Designing a minibinder against tRNA 2-thiouridine synthesizing protein B

The target is tRNA 2-thiouridine synthesizing protein B from Neptunomonas.

Target sequence: MTTLHTINKPPSNAALWHSCIAALLPGDTLLIIENGVYAATHTIIAQQLSTLEEIDISFLSADLQARGLILADNNKISAVDDQQFVELACQHSKTVSWF

Starting minibinder sequence: NNNNEPRIVEVEGIKFIFQGDTLYVEVLGKKFKFTDAGIRSKVLTKFAYGLEDLNDKTAGLSEKERQEEVKQFQKEFKEFLEEVSQ

Computed backbone of the complex, before any changes:
């Protein structure tokens, strides 16, 4: 049983991000959406995310594009498109929103 | 080379058509078009939560009972799409 987590607030909401990261379990996916995608420019959070083992970290490309953000090339962190979001929602047995 | 062709995914009677930056959604005989990235994000998030709720509600139900819940999910999703497509 694996969970898809979504987070839609920027890292300046430190309590929400702390709670979200603490809840991640092996095999889970964190999908970063809406204003959460400003994590792409937050050096400390981006580094923390890249060290998480057995967690898939993804940014919704639509939200990056809408904000003019560039996701740095990283083996642990990727952008996903609309189709991939739908597929992730189908692949995980539970979804949790962090808002 | 192959990026002009639409990609299609169908889940629980909801048909998603992905073509460039355009998302089409077909449900209960109606087709919706979304181009704005923020709106597409809201549509996908609403779908993901609706699907999880459907799966929770239908755990252990007969297939006939499950299909009744699927119809309700489709109706609620369609109503949401109507609201955000104005």
């Amino acid at each position: 049983m694996t969970t898809l987590h979504t987070i839609n607030k920027p890292p300046s909401n430190a309590a929400l991000w702390h709670s979200c990261i603490a809840a991640l379990l092996p095999g889970d996916t964190l999908l970063i959406i809406e204003n959460g995608v400003y994590a792409a420019t937050h050096t400390i959070i981006a580094q923390q995310l890249s060290t998480l083992e057995e967690i898939d970290i993804s940014f919704l490309s639509a939200d990056l594009q809408a904000r003019g953000l560039i996701l740095a090339d990283n083996n642990k962190i990727s952008a996903v498109d609309d189709q991939q979001f739908v597929e992730l929602a189908c692949q995980h047995s539970k979804t949790v929103s962090w808002f | 080379n192959n990026n002009n062709e639409p990609r299609i995914v169908e889940v629980e009677g909801i048909k998603f058509i992905f073509q460039g930056d355009t998302l089409y959604v077909e449900v209960l005989g109606k087709k919706f078009k979304f181009t704005d990235a923020g709106i597409r994000s809201k549509v996908l998030t609403k779908f993901a939560y609706g699907l999880e709720d459907l799966n929770d509600k239908t755990a252990g139900l007969s297939e006939k009972e499950r299909q009744e819940e699927v119809k309700q999910f489709q109706k609620e999703f369609k109503e949401f799409l109507e609201e955000v497509s104005q």

Every structure and every change in binding described here is a computational prediction, untested by experiment.

The first mutant carries F18->Y in the binder's second strand, and its predicted affinity is far lower than that of the starting design. Binder F18 rests against D82, Q83 and V86 on a target helix. Tyrosine adds only a hydroxyl, yet the model can no longer place the binder reliably, so there are no new contacts to interpret. The starting design remains the parent, meaning the best design so far, from which each mutant is made and against which it is judged.

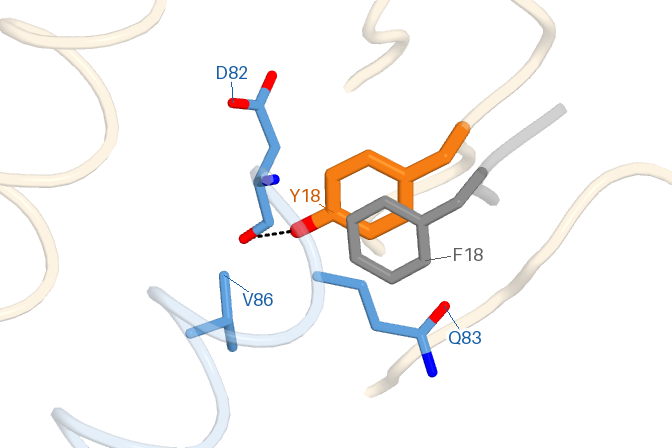
Binder substitution F18->Y is shown with the old side chain in gray, the new one in orange and target D82, Q83 and V86 in blue. The close-ups each come from a single predicted structure, whose polar contacts are dashed; the text follows the consensus of the predictions, so the two can differ.

With R40->H, in the binder's first helix, the modelled interface deteriorates sharply. The arginine forms a salt bridge with target D82, whereas the shorter, mostly neutral histidine makes only a hydrogen bond to it. Elsewhere, binder K42 gains a salt bridge with target E34, and binder A48 loses touch with target F85. The charge pair at D82 seems to be worth more than its replacements.

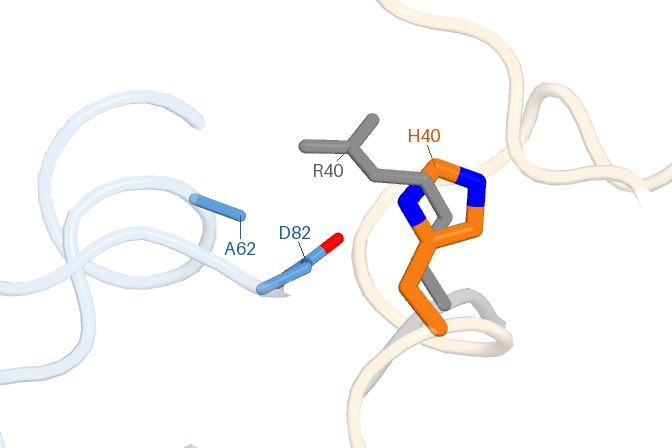
Binder R40->H is shown beside target A62 and D82.

F18->I makes the binder much less likely to bind, by the model. Where the phenylalanine ring spans target D82, Q83 and V86, isoleucine reaches only Q83, and a new contact between binder F47 and target A89 does not make up the difference. Both side chains are hydrophobic, which suggests that the reach and flat shape of the ring matter here.

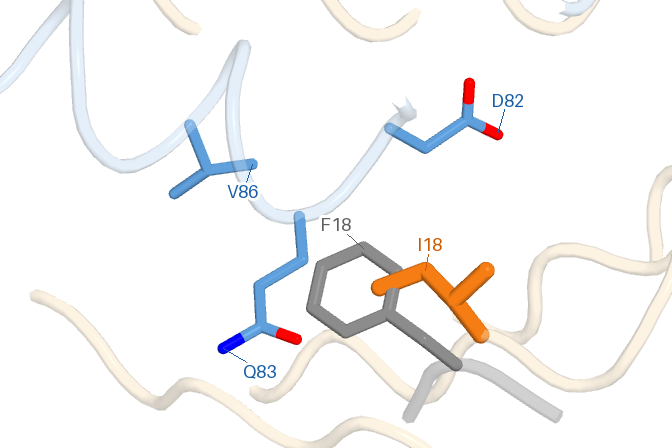
Target D82, Q83 and V86 are drawn around binder F18->I.

Predicted affinity falls steeply with S41->D in the first helix. The serine's hydrogen bond to target D63 disappears, and the aspartate lies against target E34, with target D63 and D82 also close. Repulsion among these carboxylates is the likely cause. Other contacts shift as well, with binder A37 leaving target A62 and binder A48 moving from target F85 to T95.

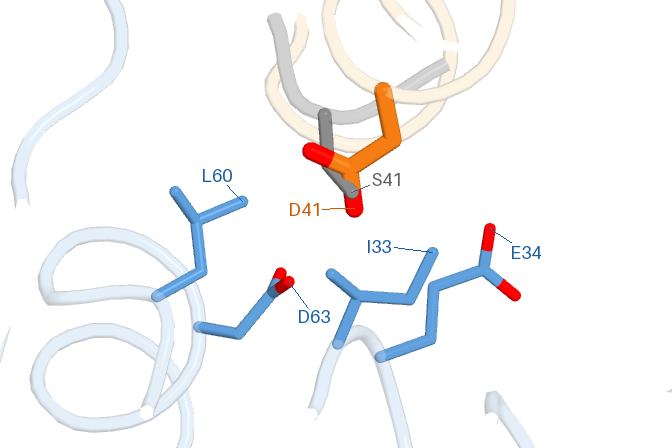
Binder S41->D appears with target I33, E34, L60 and D63.

The mutant F47->V, further along the same helix, has a much lower predicted affinity. In the parent, binder F47 meets target V86, as do binder F16 and F18. The mutant yields no dependable model of the complex. One plausible reading is that valine leaves a gap in this aromatic cluster, and its branched side chain is also less suited to a helix.

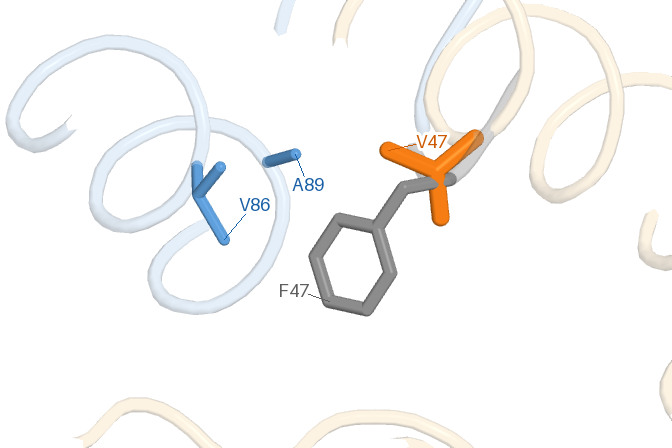
This view shows binder F47->V with target V86 and A89.

R40->Y leaves the design far less likely to bind, by the model. No trustworthy bound arrangement emerges, so the tyrosine's contacts are unknown. It cannot, however, reproduce the arginine's salt bridge with target D82. Taken with the histidine mutant, this points to a need for a long, positively charged side chain.

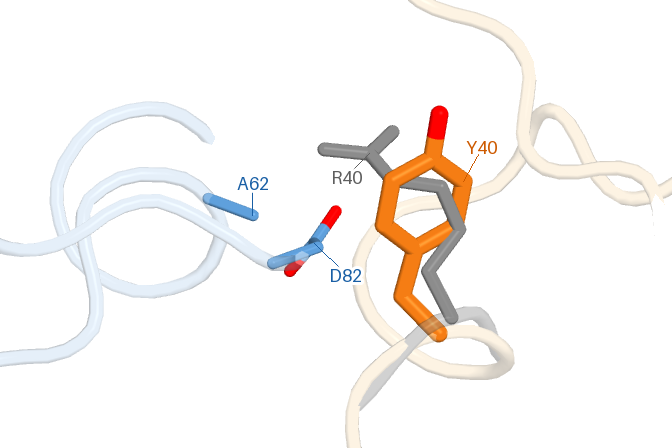
Binder R40->Y is drawn next to target A62 and D82.

With V9->K, in the binder's first strand, predicted affinity is higher. The valine sits against target Q83, while the lysine only grazes target V86, so direct contacts do not explain the gain. A positive charge may suit this acidic stretch of the target, where E87 lies nearby, although the lysine makes no salt bridge in the model. This mutant becomes the parent.

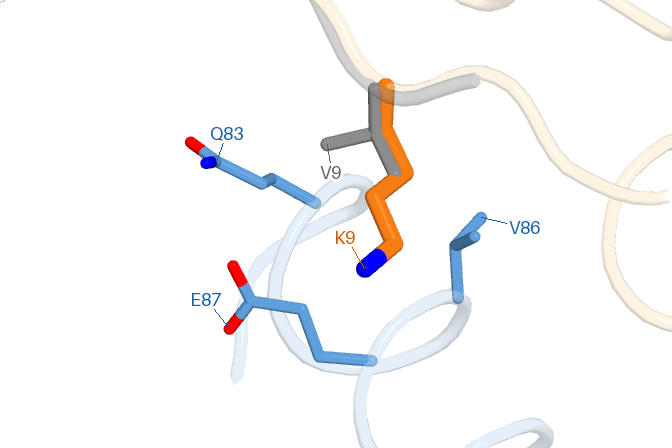
Target Q83, V86 and E87 are shown near binder V9->K.

R7->N, on the same strand, leaves predicted affinity about the same. In the new parent, binder R7 forms a salt bridge with target D81 and both touches and hydrogen bonds to target Q83. Asparagine keeps the Q83 interactions but gives up the salt bridge, and binder L51 loses contact with target C90. This charge pair appears more dispensable than the one made by binder R40. With nothing gained, the parent keeps R7.

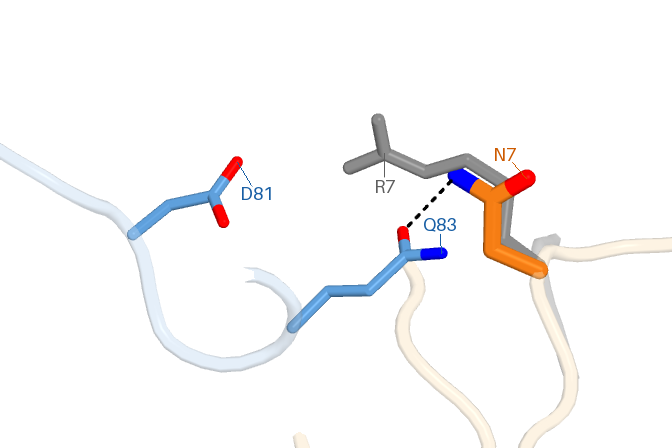
Binder R7->N is shown with target D81 and Q83.

When F18->Y is made in the parent carrying K9, the modelled interface deteriorates. This time the complex can be interpreted: tyrosine stays against target D82 and Q83 but loses the phenylalanine's contact with target V86. Accommodating the hydroxyl may pull the ring off the valine, which isoleucine also fails to reach.

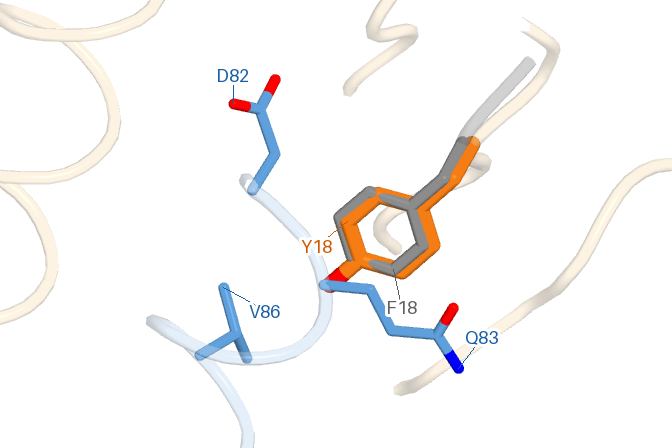
The close-up shows binder F18->Y alongside target D82, Q83 and V86.

By the model, V11->R in the first strand is much less likely to bind. Binder V11 makes a nonpolar contact with target C90, and with arginine in its place the position of the binder becomes uncertain. A long, charged side chain probably fits this spot poorly. The predicted benefit of lysine at binder position 9 is therefore no general case for adding positive charge along the strand.

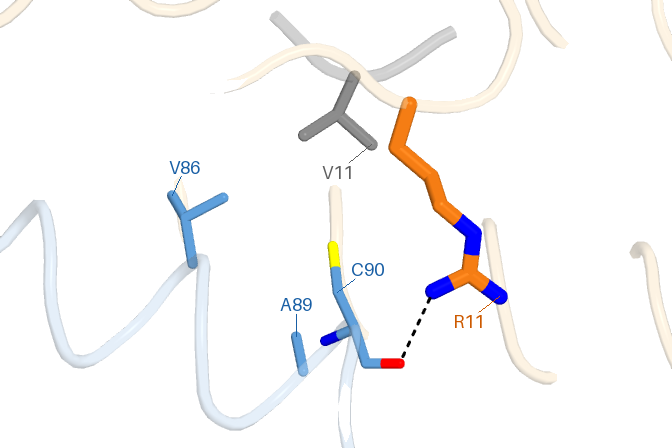
Binder V11->R appears beside target V86, A89 and C90.

A37->M, in the first helix, lowers predicted affinity greatly. The alanine lies against target A62 and A66. Methionine keeps both and extends to target Q65, while binder L51, far along the helix, loses target A89. The local contacts alone do not account for the result, but extra bulk may alter how the whole helix sits on the target.

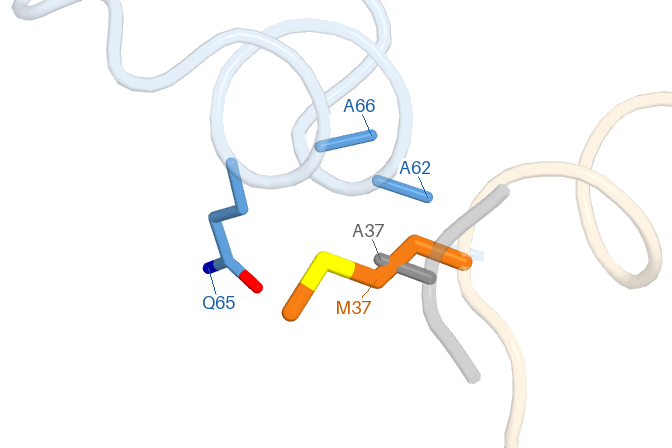
Target A62, Q65 and A66 are drawn with binder A37->M.

The modelled interface is essentially unchanged by D53->E. Neither aspartate nor glutamate makes a lasting contact with the target from this position in the first helix. The substitution keeps the charge and adds only a methylene group, so a neutral result is reasonable. The parent retains D53.

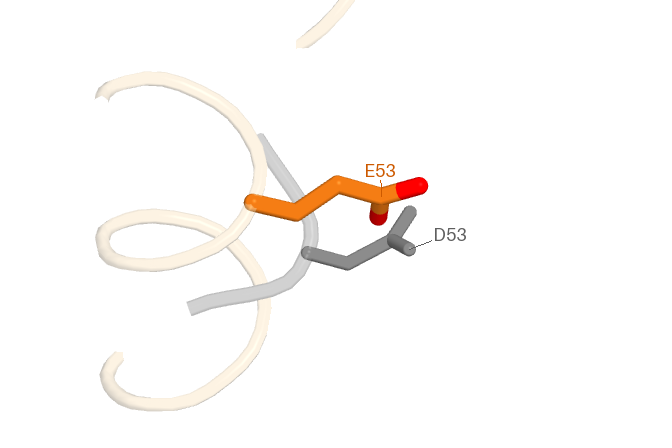
Binder D53->E is shown with no target residue close enough to be drawn.

S41->H causes a large drop in predicted affinity. Histidine leans on target L60 and gives up the serine's hydrogen bond to target D63. Binder A37 also separates from target A62 and A66, and binder A48 from target F85. Since aspartate fares badly too, this position seems to need a small side chain that can donate a hydrogen bond, and avoiding negative charge is not enough.

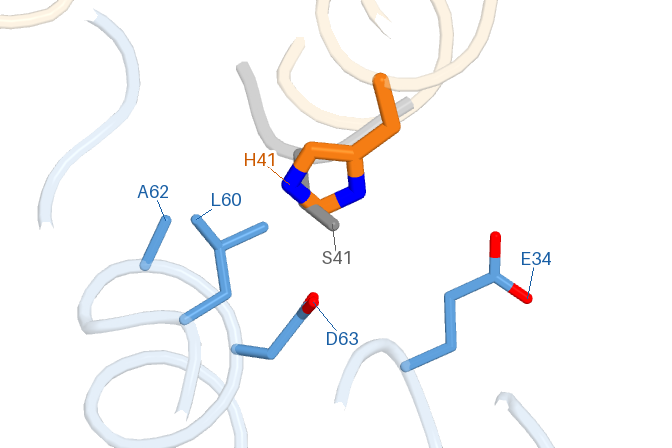
Binder S41->H is shown among target E34, L60, A62 and D63.

The modelled interface improves with E52->S in the first helix. In the parent, the glutamate touches T95 on a target strand. Serine fits against both target K94 and T95 and hydrogen bonds to the T95 backbone, perhaps because a shorter side chain lets the helix approach the strand. Elsewhere, binder K42 gains a salt bridge with target E34, binder F47 reaches target A89, and binder A48 trades target F85 for T95. Binder A37 and Y49 draw away from target A66 and S97, respectively. Several of these shifts also occur in poorer mutants, so the serine's own contacts are the likelier source of the gain. The parent now carries V9->K + E52->S.

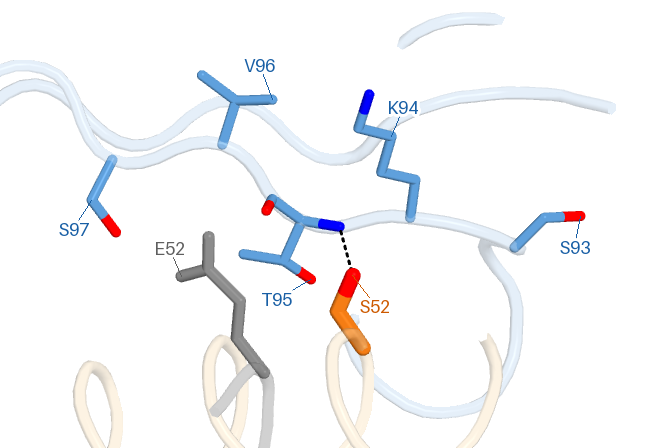
Binder E52->S is drawn with target S93, K94, T95, V96 and S97.

Predicted affinity is lower for F16->T in the second strand. Threonine still touches target V86, as the phenylalanine does, and binder K9 now settles against V86 too. The contacts offer no clear explanation, though the smaller, more polar threonine presumably buries less hydrophobic surface and may give less support to the binder's own fold.

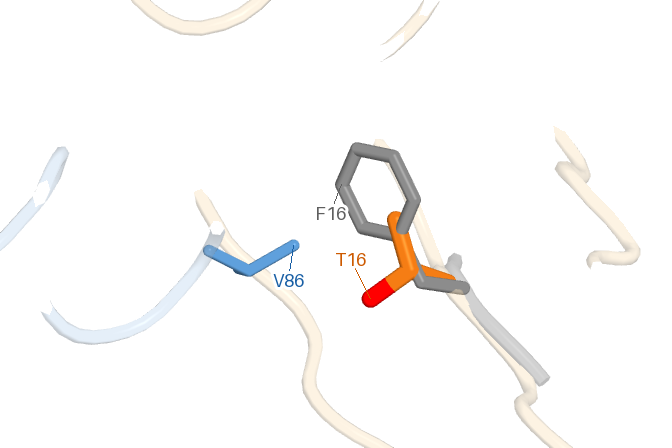
Target V86 is shown next to binder F16->T.

A37->L is less likely to bind than the parent, according to the model. The alanine now touches only target A62, and leucine adds target A66. As with methionine, a larger side chain reaches more of the target and yet the design fares worse. Both results suggest that the helix sits best with very little bulk here.

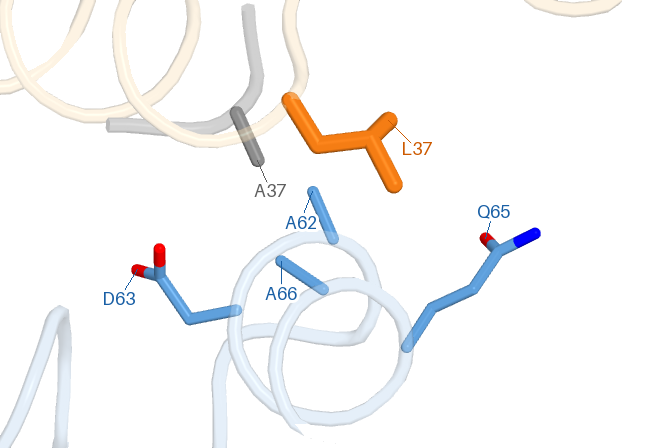
Binder A37->L appears with target A62, D63, Q65 and A66.

Making F18->I in the parent with K9 and S52 lowers predicted affinity. Isoleucine holds on to target D82 and Q83 but again misses target V86. Every replacement of binder F18 that gives an interpretable complex loses this contact, which supports the inference that covering V86 is a key role of the phenylalanine.

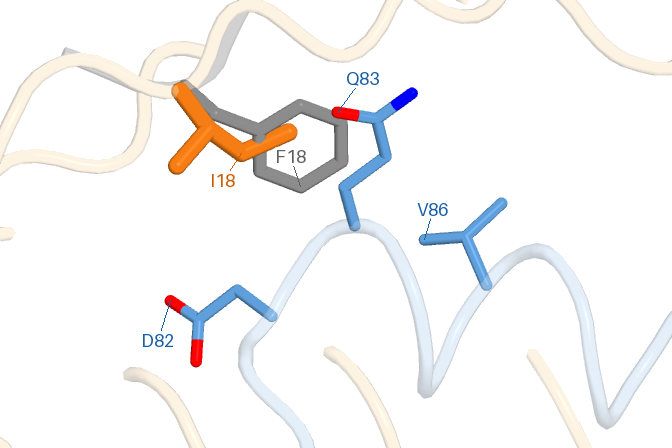
This view places binder F18->I beside target D82, Q83 and V86.

With Y49->E, in the first helix, predicted affinity rises. The tyrosine hydrogen bonds to target S97 in the starting design, but in the current parent it merely brushes target T95. Glutamate restores a hydrogen bond to S97, and binder N55 gains one to the backbone of target S93. The gain probably comes from exchanging an underused ring for these polar links, and it might not arise without binder S52. The substitution is kept.

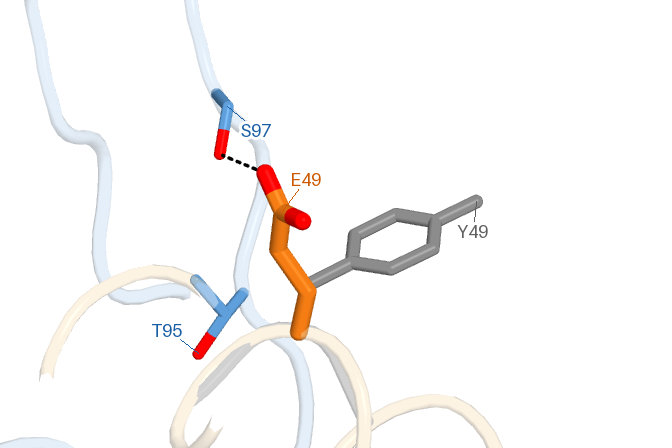
Binder Y49->E is shown with target T95 and S97.

The best design overall is V9->K + Y49->E + E52->S. Its predicted affinity is far higher than that of the starting design, and its interface is modelled with confidence.

Final minibinder sequence: NNNNEPRIKEVEGIKFIFQGDTLYVEVLGKKFKFTDAGIRSKVLTKFAEGLSDLNDKTAGLSEKERQEEVKQFQKEFKEFLEEVSQ

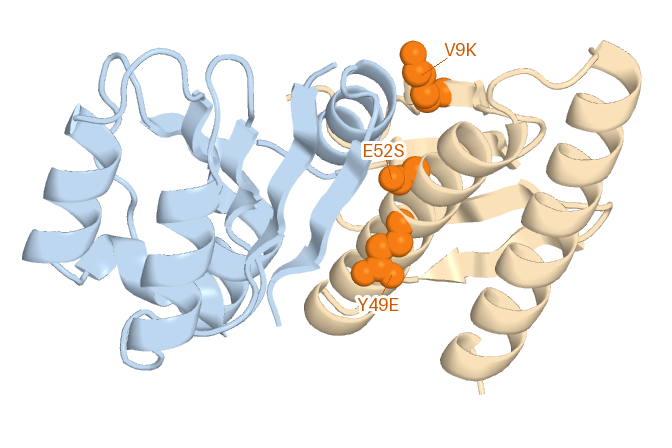
The whole final complex is shown with the target in pale blue, the binder in pale orange and the side chains from V9->K + Y49->E + E52->S as orange spheres.

The predictions favor a binder that covers the target helix from D82 to C90 with hydrophobic side chains. Phenylalanines at binder positions 16, 18 and 47 gather around target V86, and binder V11 meets target C90. Binder L44 and L51 complete this surface, although neither is varied here. Smaller replacements for the rings, a hydroxyl on F18 and arginine at position 11 are all disfavored.

Near the target's acidic E34, D63 and D82, the predictions favor arginine at binder position 40 for a salt bridge with D82, serine at 41 for a hydrogen bond to D63, and a small alanine at 37 against target A62. The changes to avoid are loss of the positive charge at 40, an acid at 41, and added bulk at 37 or 41, even when it creates new contacts.

Along target S93 to S97, the predictions favor polar side chains that make hydrogen bonds: binder S52 to the backbone of target T95, binder E49 to target S97, and binder N55 to the backbone of target S93. At the edge of the interface, lysine is preferred to valine at binder position 9, while R7->N and D53->E make little predicted difference.